# Mutations in an antibody Fv against a DUF433 domain-containing protein

The target was a DUF433 domain-containing protein from Alkalilimnicola ehrlichii.

Target sequence: MPVIDRITSDPHILDGQPHIRGTQLTVRSIIDALIKYRNCERLLAEHPELDPEDVRAAAEFAANHADSRLAC

Starting Fv, numbered sequentially along each chain: VH: EVQLVQSGAEVKKPGSSVKVSCKASGGTSNVYIISWVRQAPGQGLEWMGGYLSLFGTANYAQKFQGRVTITADESTSTAYMELSSLRSEDTAVYYCARNDFSFDLENIALIQEGIYWGQGTLVTVSS VL: DIQMTQSPSSLSASVGDRVTITCRASQSIDDFLNWYQQKPGKAPKLLIYDADTLESGVPSRFSGSGSGTDFTLTISSLQPEDFATYYCQQDGPYRWTFGQGTKLEIK

Co-folded model of the target and the binder:
Amino acid sequence: MPVIDRITSDPHILDGQPHIRGTQLTVRSIIDALIKYRNCERLLAEHPELDPEDVRAAAEFAANHADSRLAC
Amino acid sequence: EVQLVQSGAEVKKPGSSVKVSCKASGGTSNVYIISWVRQAPGQGLEWMGGYLSLFGTANYAQKFQGRVTITADESTSTAYMELSSLRSEDTAVYYCARNDFSFDLENIALIQEGIYWGQGTLVTVSS
Amino acid sequence: DIQMTQSPSSLSASVGDRVTITCRASQSIDDFLNWYQQKPGKAPKLLIYDADTLESGVPSRFSGSGSGTDFTLTISSLQPEDFATYYCQQDGPYRWTFGQGTKLEIK
């Protein structure tokens, strides 16, 4: 699924941080959770409130921007 | 394998600042965390703060908040820790440590590639 | 803040002994606990990560166990090169807490 459909940024929302469209759930917060839990399966077991497709979108977004650093 | 080489030992006066460098070489990843850990003579390991490359941001231990700054220069693969307002109790060996990660997009995971430590930098604060 | 308490602070043992070092977290940290060995004048060396996973190149006489708040490092048959100081560490996203250390000395 394309990350463009789920991830958005707006300078007036969360200081321009990339986030899940229509929520306050930032890419940063999802990646922090992936670092903590190592993988999506463990992350969702600990946080069943998260939509698995949002986690995938955040990870793909971060991977595509790893060389250029995610900025606000 | 990643190697971390730190700048040399320093002798500082109270009230001054020190900036320690940590240069990474080898097959480094673009997604990494740099941590700074110090050890006073005869004492244990004390975490000072960490820096996440992906977002270019740092977190600091509350004890050091306001006195420590952790930065990185991606063009030289070098991280820095600057500690200001030095006191004699800041005399310690300062280590950098680096966790490298890669994305496994098939399984939506961050794979830890390893943790590497620098050789340590002795900072002596004396009048 | 999470506090990590190691026990004992020091211990004396002979080559060939089975040695156990414990670490307690002030709140649950799941299995996000590392063990390090440090010799004088050297950087810490990772032995065990995620509570029970042996780091590559570390001898199999080292093992880790536990989850939640109580963790154990075991050396099944102590060797001369194992006399060192051992640290547990809570491993959070770019936030770490170390135990105070356990010095393992030759008897």

All structures and binding effects were computed rather than measured, and may be mistaken.

## Heavy-chain Y51F, L54F, F55Q and L105P

With heavy-chain Y51F, L54F, F55Q and L105P included, the binder was predicted to underperform the starting design, which remained the incumbent. Originally, heavy-chain Y51 hydrogen-bonded to target R69, L54 and F55 shared target I31 and L70, and L105 lay against target E60 and A63. The variant could not be placed reliably, so its contacts offered no explanation. Lost hydrophobic packing or a proline-constrained CDR-H3 may have contributed.

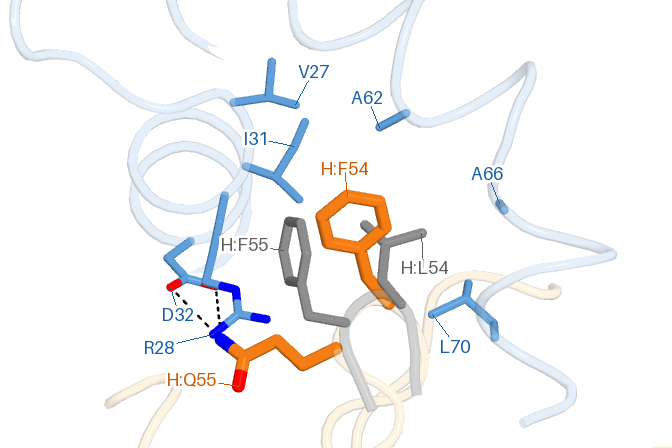
Heavy-chain L54F and F55Q near target R28, I31, A66 and L70, with old side chains gray, new ones orange and target residues blue. The close-ups each come from a single predicted structure, whose polar contacts are dashed; a bond that most other predictions lack is treated as absent in the text.

## Light-chain G92D

Once light-chain G92D was adopted, the binder was predicted to bind more tightly. The CDR-L3 glycine had made no lasting contact, whereas aspartate rested against target K36, without a modelled salt bridge. Adding a side chain probably filled unused space. Nearby, light-chain D30 took over the salt bridge to target R42 from light-chain D31. This variant became the incumbent.

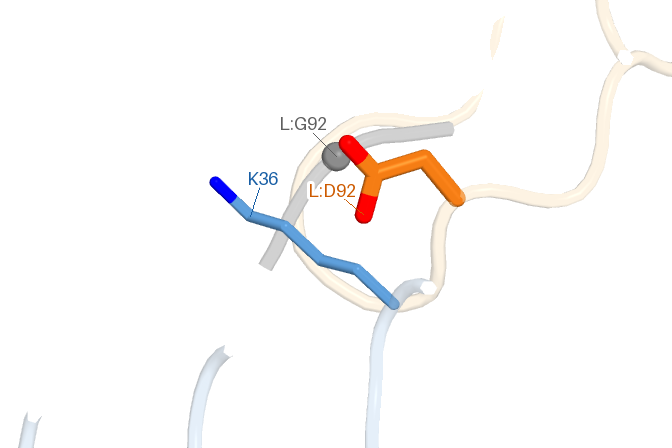
Light-chain G92D beside target K36.

## Light-chain D30Y

The light-chain D30Y variant was predicted to bind about as well as the incumbent. In CDR-L1, the aspartate's salt bridge to target R42 gave way to a tyrosine that lay against target E46 and hydrogen-bonded to it. One polar interaction apparently compensated for the other, and the mutation was set aside.

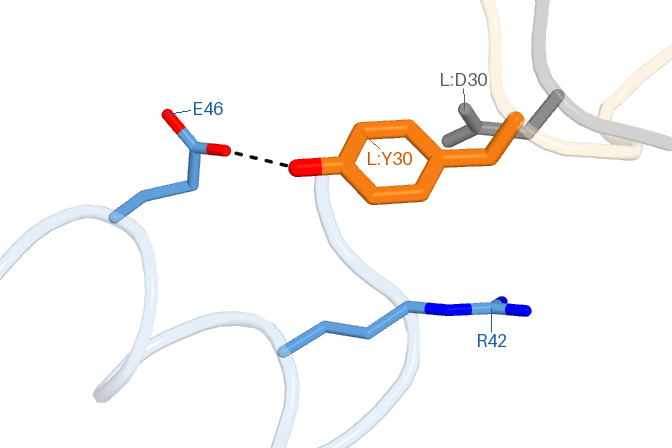
Light-chain D30Y with target R42 and E46.

## Heavy-chain F101D

The modelled interaction of the heavy-chain F101D variant lost strength against the incumbent. This CDR-H3 phenylalanine had only grazed target I35, and aspartate made no persistent contact. Heavy-chain T57 also lost its hydrogen bond to target R28, and light-chain D92 left target K36. The ring may have supported the loop in a way that a small, charged group could not. F101 was retained.

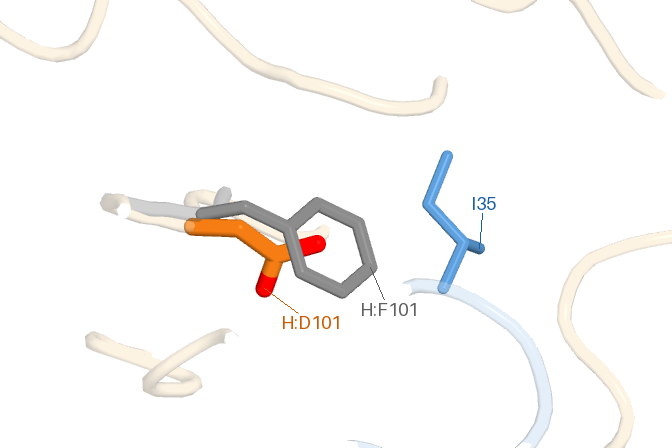
Heavy-chain F101D near target I35.

## Heavy-chain N99I and I108V with light-chain D30Y and F32N

Once heavy-chain N99I and I108V and light-chain D30Y and F32N were introduced, the predicted interaction strengthened, giving a new incumbent. Neither residue at heavy-chain 99 engaged the target. Heavy-chain V108 kept the isoleucine's packing against target C40, V55 and R56, gave up P52, and made a backbone hydrogen bond with C40.

Light-chain Y30 replaced the salt bridge to target R42 with packing against target Y37 and R42 and a hydrogen bond to E46. Light-chain F32 had leaned on target Y37 and R38, whereas N32 hydrogen-bonded to R38 and the K36 backbone. The smaller asparagine may have made room for the tyrosine, but no single mutation could be credited.

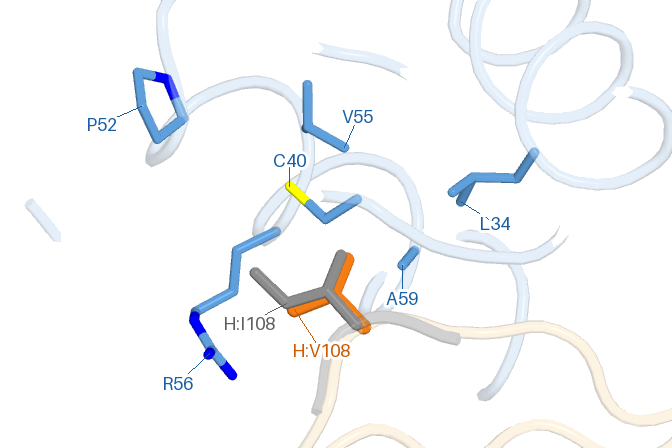
Heavy-chain I108V among target C40, P52, V55 and R56.

## Heavy-chain Y51F, L54F, F55Y and T57E

With heavy-chain Y51F, L54F, F55Y and T57E included, the binder was expected to underperform the incumbent. Among these CDR-H2 residues, position 51 was out of contact before and after, while F54 kept target A62 and exchanged A66 for I31. Y55 left target V27 and I31 and hydrogen-bonded to D32 and the R28 backbone, and E57 turned a packing contact with target R28 into a salt bridge. Heavy-chain I33 and L52 both lost target I35. The new polar bonds apparently did not repay the lost packing, and all four mutations were dropped.

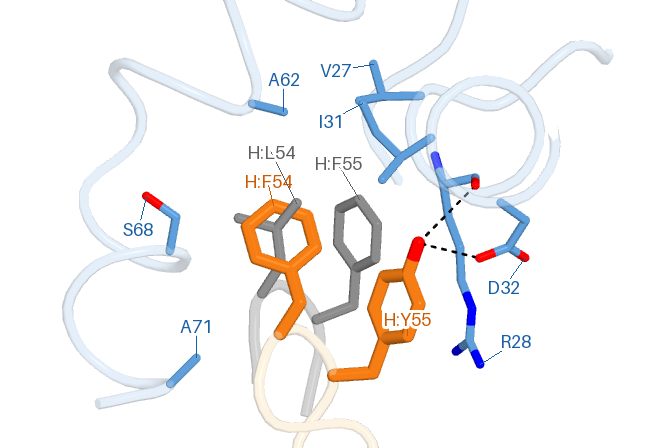
Heavy-chain F55Y and L54F near target V27, R28, I31, D32 and A62.

## Heavy-chain L54I

With heavy-chain L54I adopted, the binder was predicted to bind as before. Leucine had covered target A62 and A66; isoleucine kept A62 and made a backbone hydrogen bond to target H65. Either aliphatic shape seemed to suit this alanine-rich surface, and the incumbent stood.

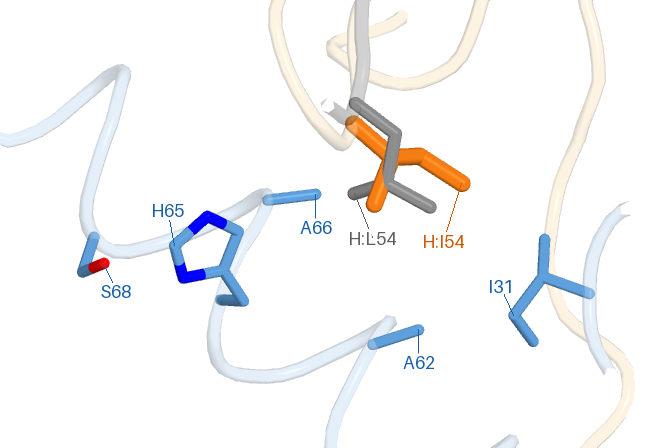
Heavy-chain L54I with target A62, H65 and A66.

## Heavy-chain N30Q and L52R with light-chain Y30L and Y94G

The variant combining heavy-chain N30Q and L52R with light-chain Y30L and Y94G was predicted to bind about as well as the incumbent. Heavy-chain N30 had touched target A66, whereas Q30 hydrogen-bonded to its backbone and reached target L70. Heavy-chain R52 traded packing against target I35 for a salt bridge to D32, but approached the like-charged R28. Light-chain L30 only brushed target Y37 and R42 and lost the E46 bond, while light-chain G94 gave up target D32. Gains and losses may have cancelled, and nothing was carried forward.

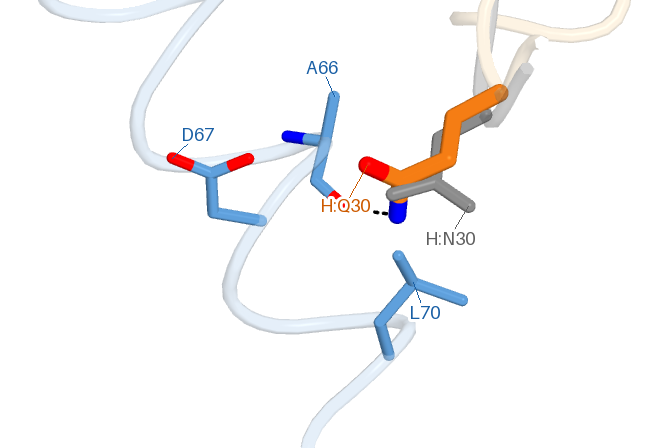
Heavy-chain N30Q near target A66, D67 and L70.

## Heavy-chain G56A

The modelled interaction of the heavy-chain G56A variant kept the strength of the incumbent. Neither residue held a contact with the target, so the added methyl group in CDR-H2 seemed tolerated but unproductive. Glycine was kept.

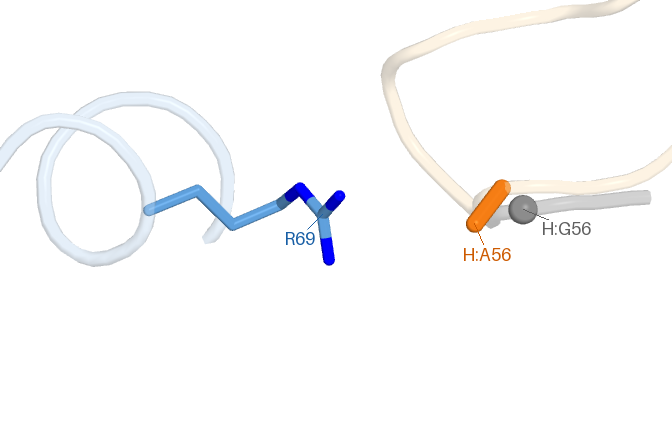
Heavy-chain G56A and target R69.

## Heavy-chain S53F, V108I and Q112L with light-chain N32F

Once heavy-chain S53F, V108I and Q112L and light-chain N32F were introduced, the predicted interaction weakened. Heavy-chain position 53 stayed out of contact, I108 kept target C40 and R56 but lost V55, and L112 lost the glutamine's faint contact with target R38. Light-chain F32 replaced the asparagine's hydrogen bonds with packing against target Y37, R38 and R42. Heavy-chain L105 also lost its backbone bond to target R56. The cost could not be assigned to one mutation, and the incumbent was unchanged.

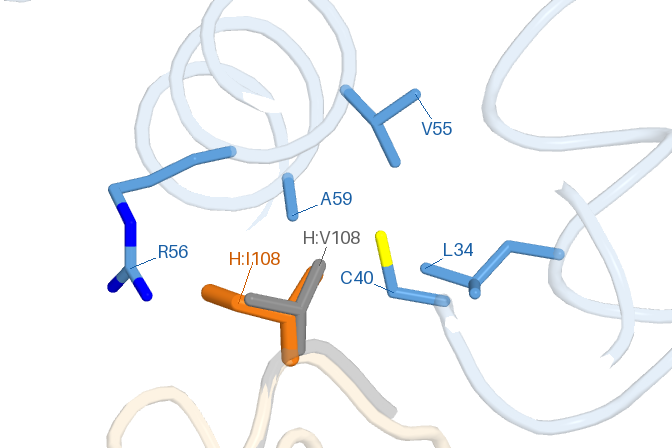
Heavy-chain V108I among target C40, V55 and R56.

## Heavy-chain F55Y

With heavy-chain F55Y as its only mutation, the binder was predicted to underperform the incumbent. Phenylalanine had nestled against target V27, R28 and I31. Tyrosine again left V27 and I31 and hydrogen-bonded to target D32 and the R28 backbone. The hydroxyl probably drew the ring off its hydrophobic patch, which may also have hurt the earlier variant containing it. F55 was retained.

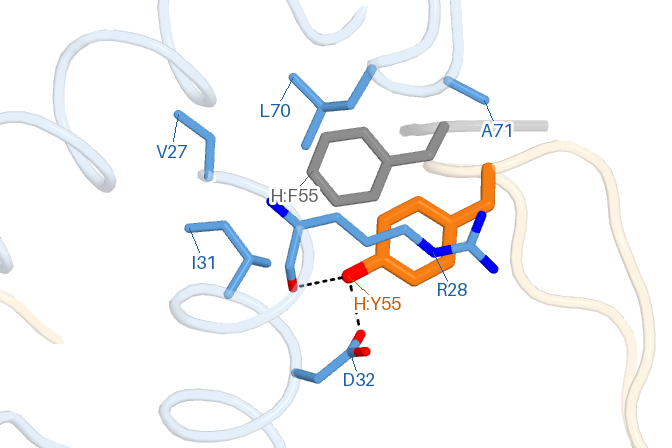
Heavy-chain F55Y with target V27, R28, I31 and D32.

## Heavy-chain Q112N

Once heavy-chain Q112N was adopted, the binder was expected to bind more loosely. The CDR-H3 glutamine had just reached target R38, and the shorter asparagine did not. So faint a contact hardly explained the result, although Q112L had also lost it in a variant predicted to be weaker. Glutamine stayed.

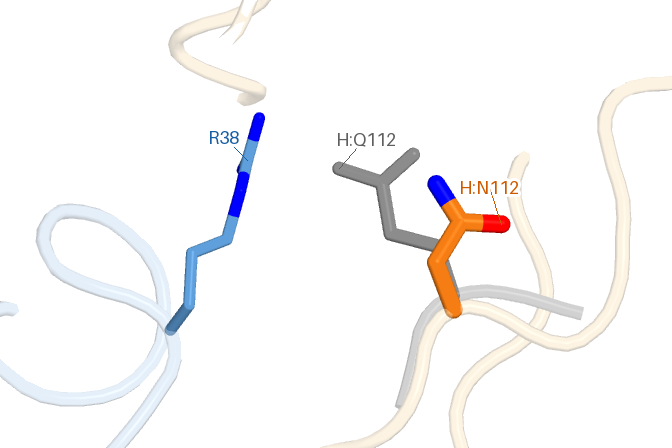
Heavy-chain Q112N near target R38.

## Light-chain D92I

The light-chain D92I variant was predicted to bind about as well as the incumbent. Isoleucine rested against target K36 as aspartate had, suggesting that the earlier gain over glycine came from having a side chain there, with charge mattering little. D92 was kept.

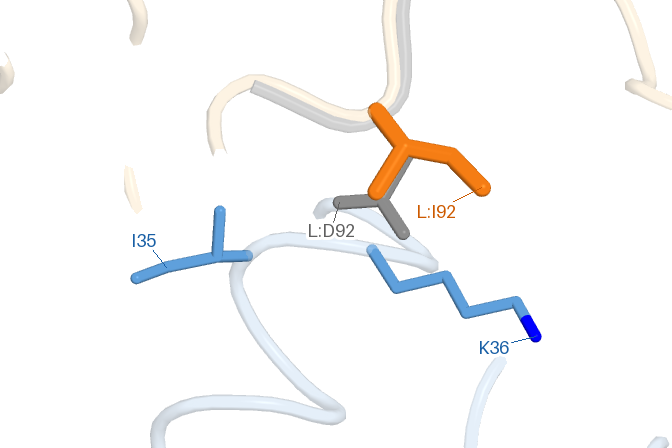
Light-chain D92I with target I35 and K36.

## Heavy-chain F55W

The modelled interaction of the heavy-chain F55W variant matched the incumbent in strength. Unlike tyrosine, tryptophan preserved the phenylalanine's contacts with target V27, R28 and I31, and it also reached H65. Covering that patch seemed to matter more than ring size. The mutation was not carried forward.

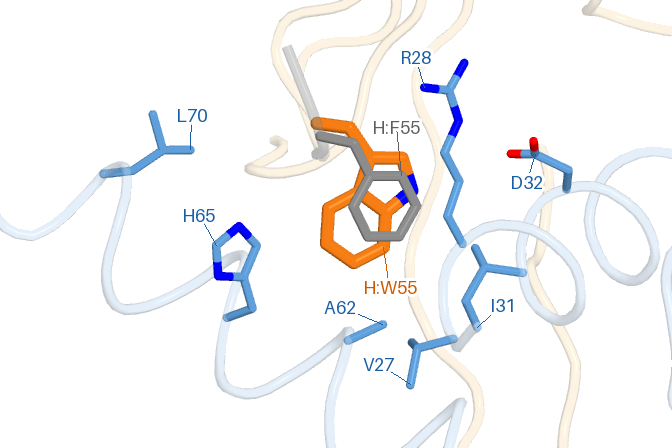
Heavy-chain F55W among target V27, R28, I31 and H65.

## Light-chain N32F

Once light-chain N32F was introduced alone, the predicted interaction persisted essentially unaltered, and the incumbent stood. Packing against target Y37, R38 and R42 apparently made up for the lost hydrogen bonds to R38 and the K36 backbone. Because phenylalanine served equally well beside light-chain Y30, F32N was unlikely to account for the earlier four-mutation gain, even by making room for the tyrosine.

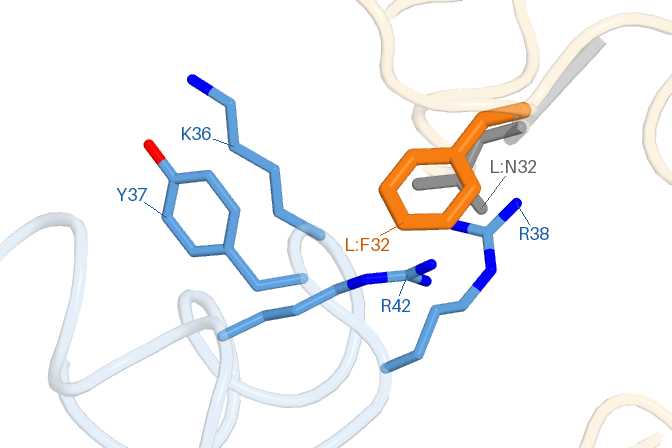
Light-chain N32F with target K36, Y37, R38 and R42.

## The resulting design

The best design carried heavy-chain N99I and I108V and light-chain D30Y, F32N and G92D. It was predicted to bind far better than the start, with moderate confidence in the modelled interface.

Final sequence: VH: EVQLVQSGAEVKKPGSSVKVSCKASGGTSNVYIISWVRQAPGQGLEWMGGYLSLFGTANYAQKFQGRVTITADESTSTAYMELSSLRSEDTAVYYCARIDFSFDLENVALIQEGIYWGQGTLVTVSS VL: DIQMTQSPSSLSASVGDRVTITCRASQSIYDNLNWYQQKPGKAPKLLIYDADTLESGVPSRFSGSGSGTDFTLTISSLQPEDFATYYCQQDDPYRWTFGQGTKLEIK

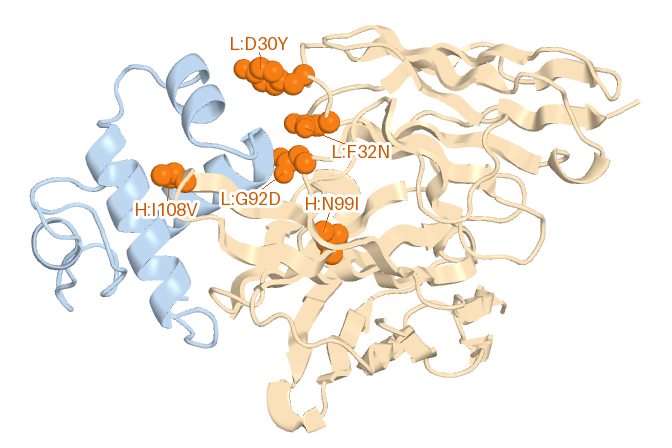
The final complex, with the target pale blue, the binder pale orange and side chains differing from the start as orange spheres.

## What the predictions favored

On the heavy chain, the predictions favored hydrophobic cover for the target's helices: phenylalanine or tryptophan at 55 against target V27, R28 and I31, and leucine or isoleucine at 54 against target A62. In CDR-H3, F103 and L105 covered target A59, E60, A62 and A63, while V108 and L110 combined aliphatic packing with backbone hydrogen bonds to target C40 and R38. Neither F103 nor L110 was varied, so their importance was inferred from contacts alone.

On the light chain, D31 and D91 supplied acidic partners for target R42 and R38, and Y30 spanned target Y37, R42 and E46, although that tyrosine brought no predicted gain alone. Position 92 favored a side chain reaching target K36, either aspartate or isoleucine, and position 32 accepted asparagine or phenylalanine.

The predictions argued against tyrosine at heavy-chain 55, where new hydrogen bonds came at the expense of hydrophobic packing, and against changing several CDR-H2 residues at once. They also disfavored aspartate at heavy-chain 101 and asparagine at heavy-chain 112, even though the original phenylalanine and glutamine scarcely reached the target.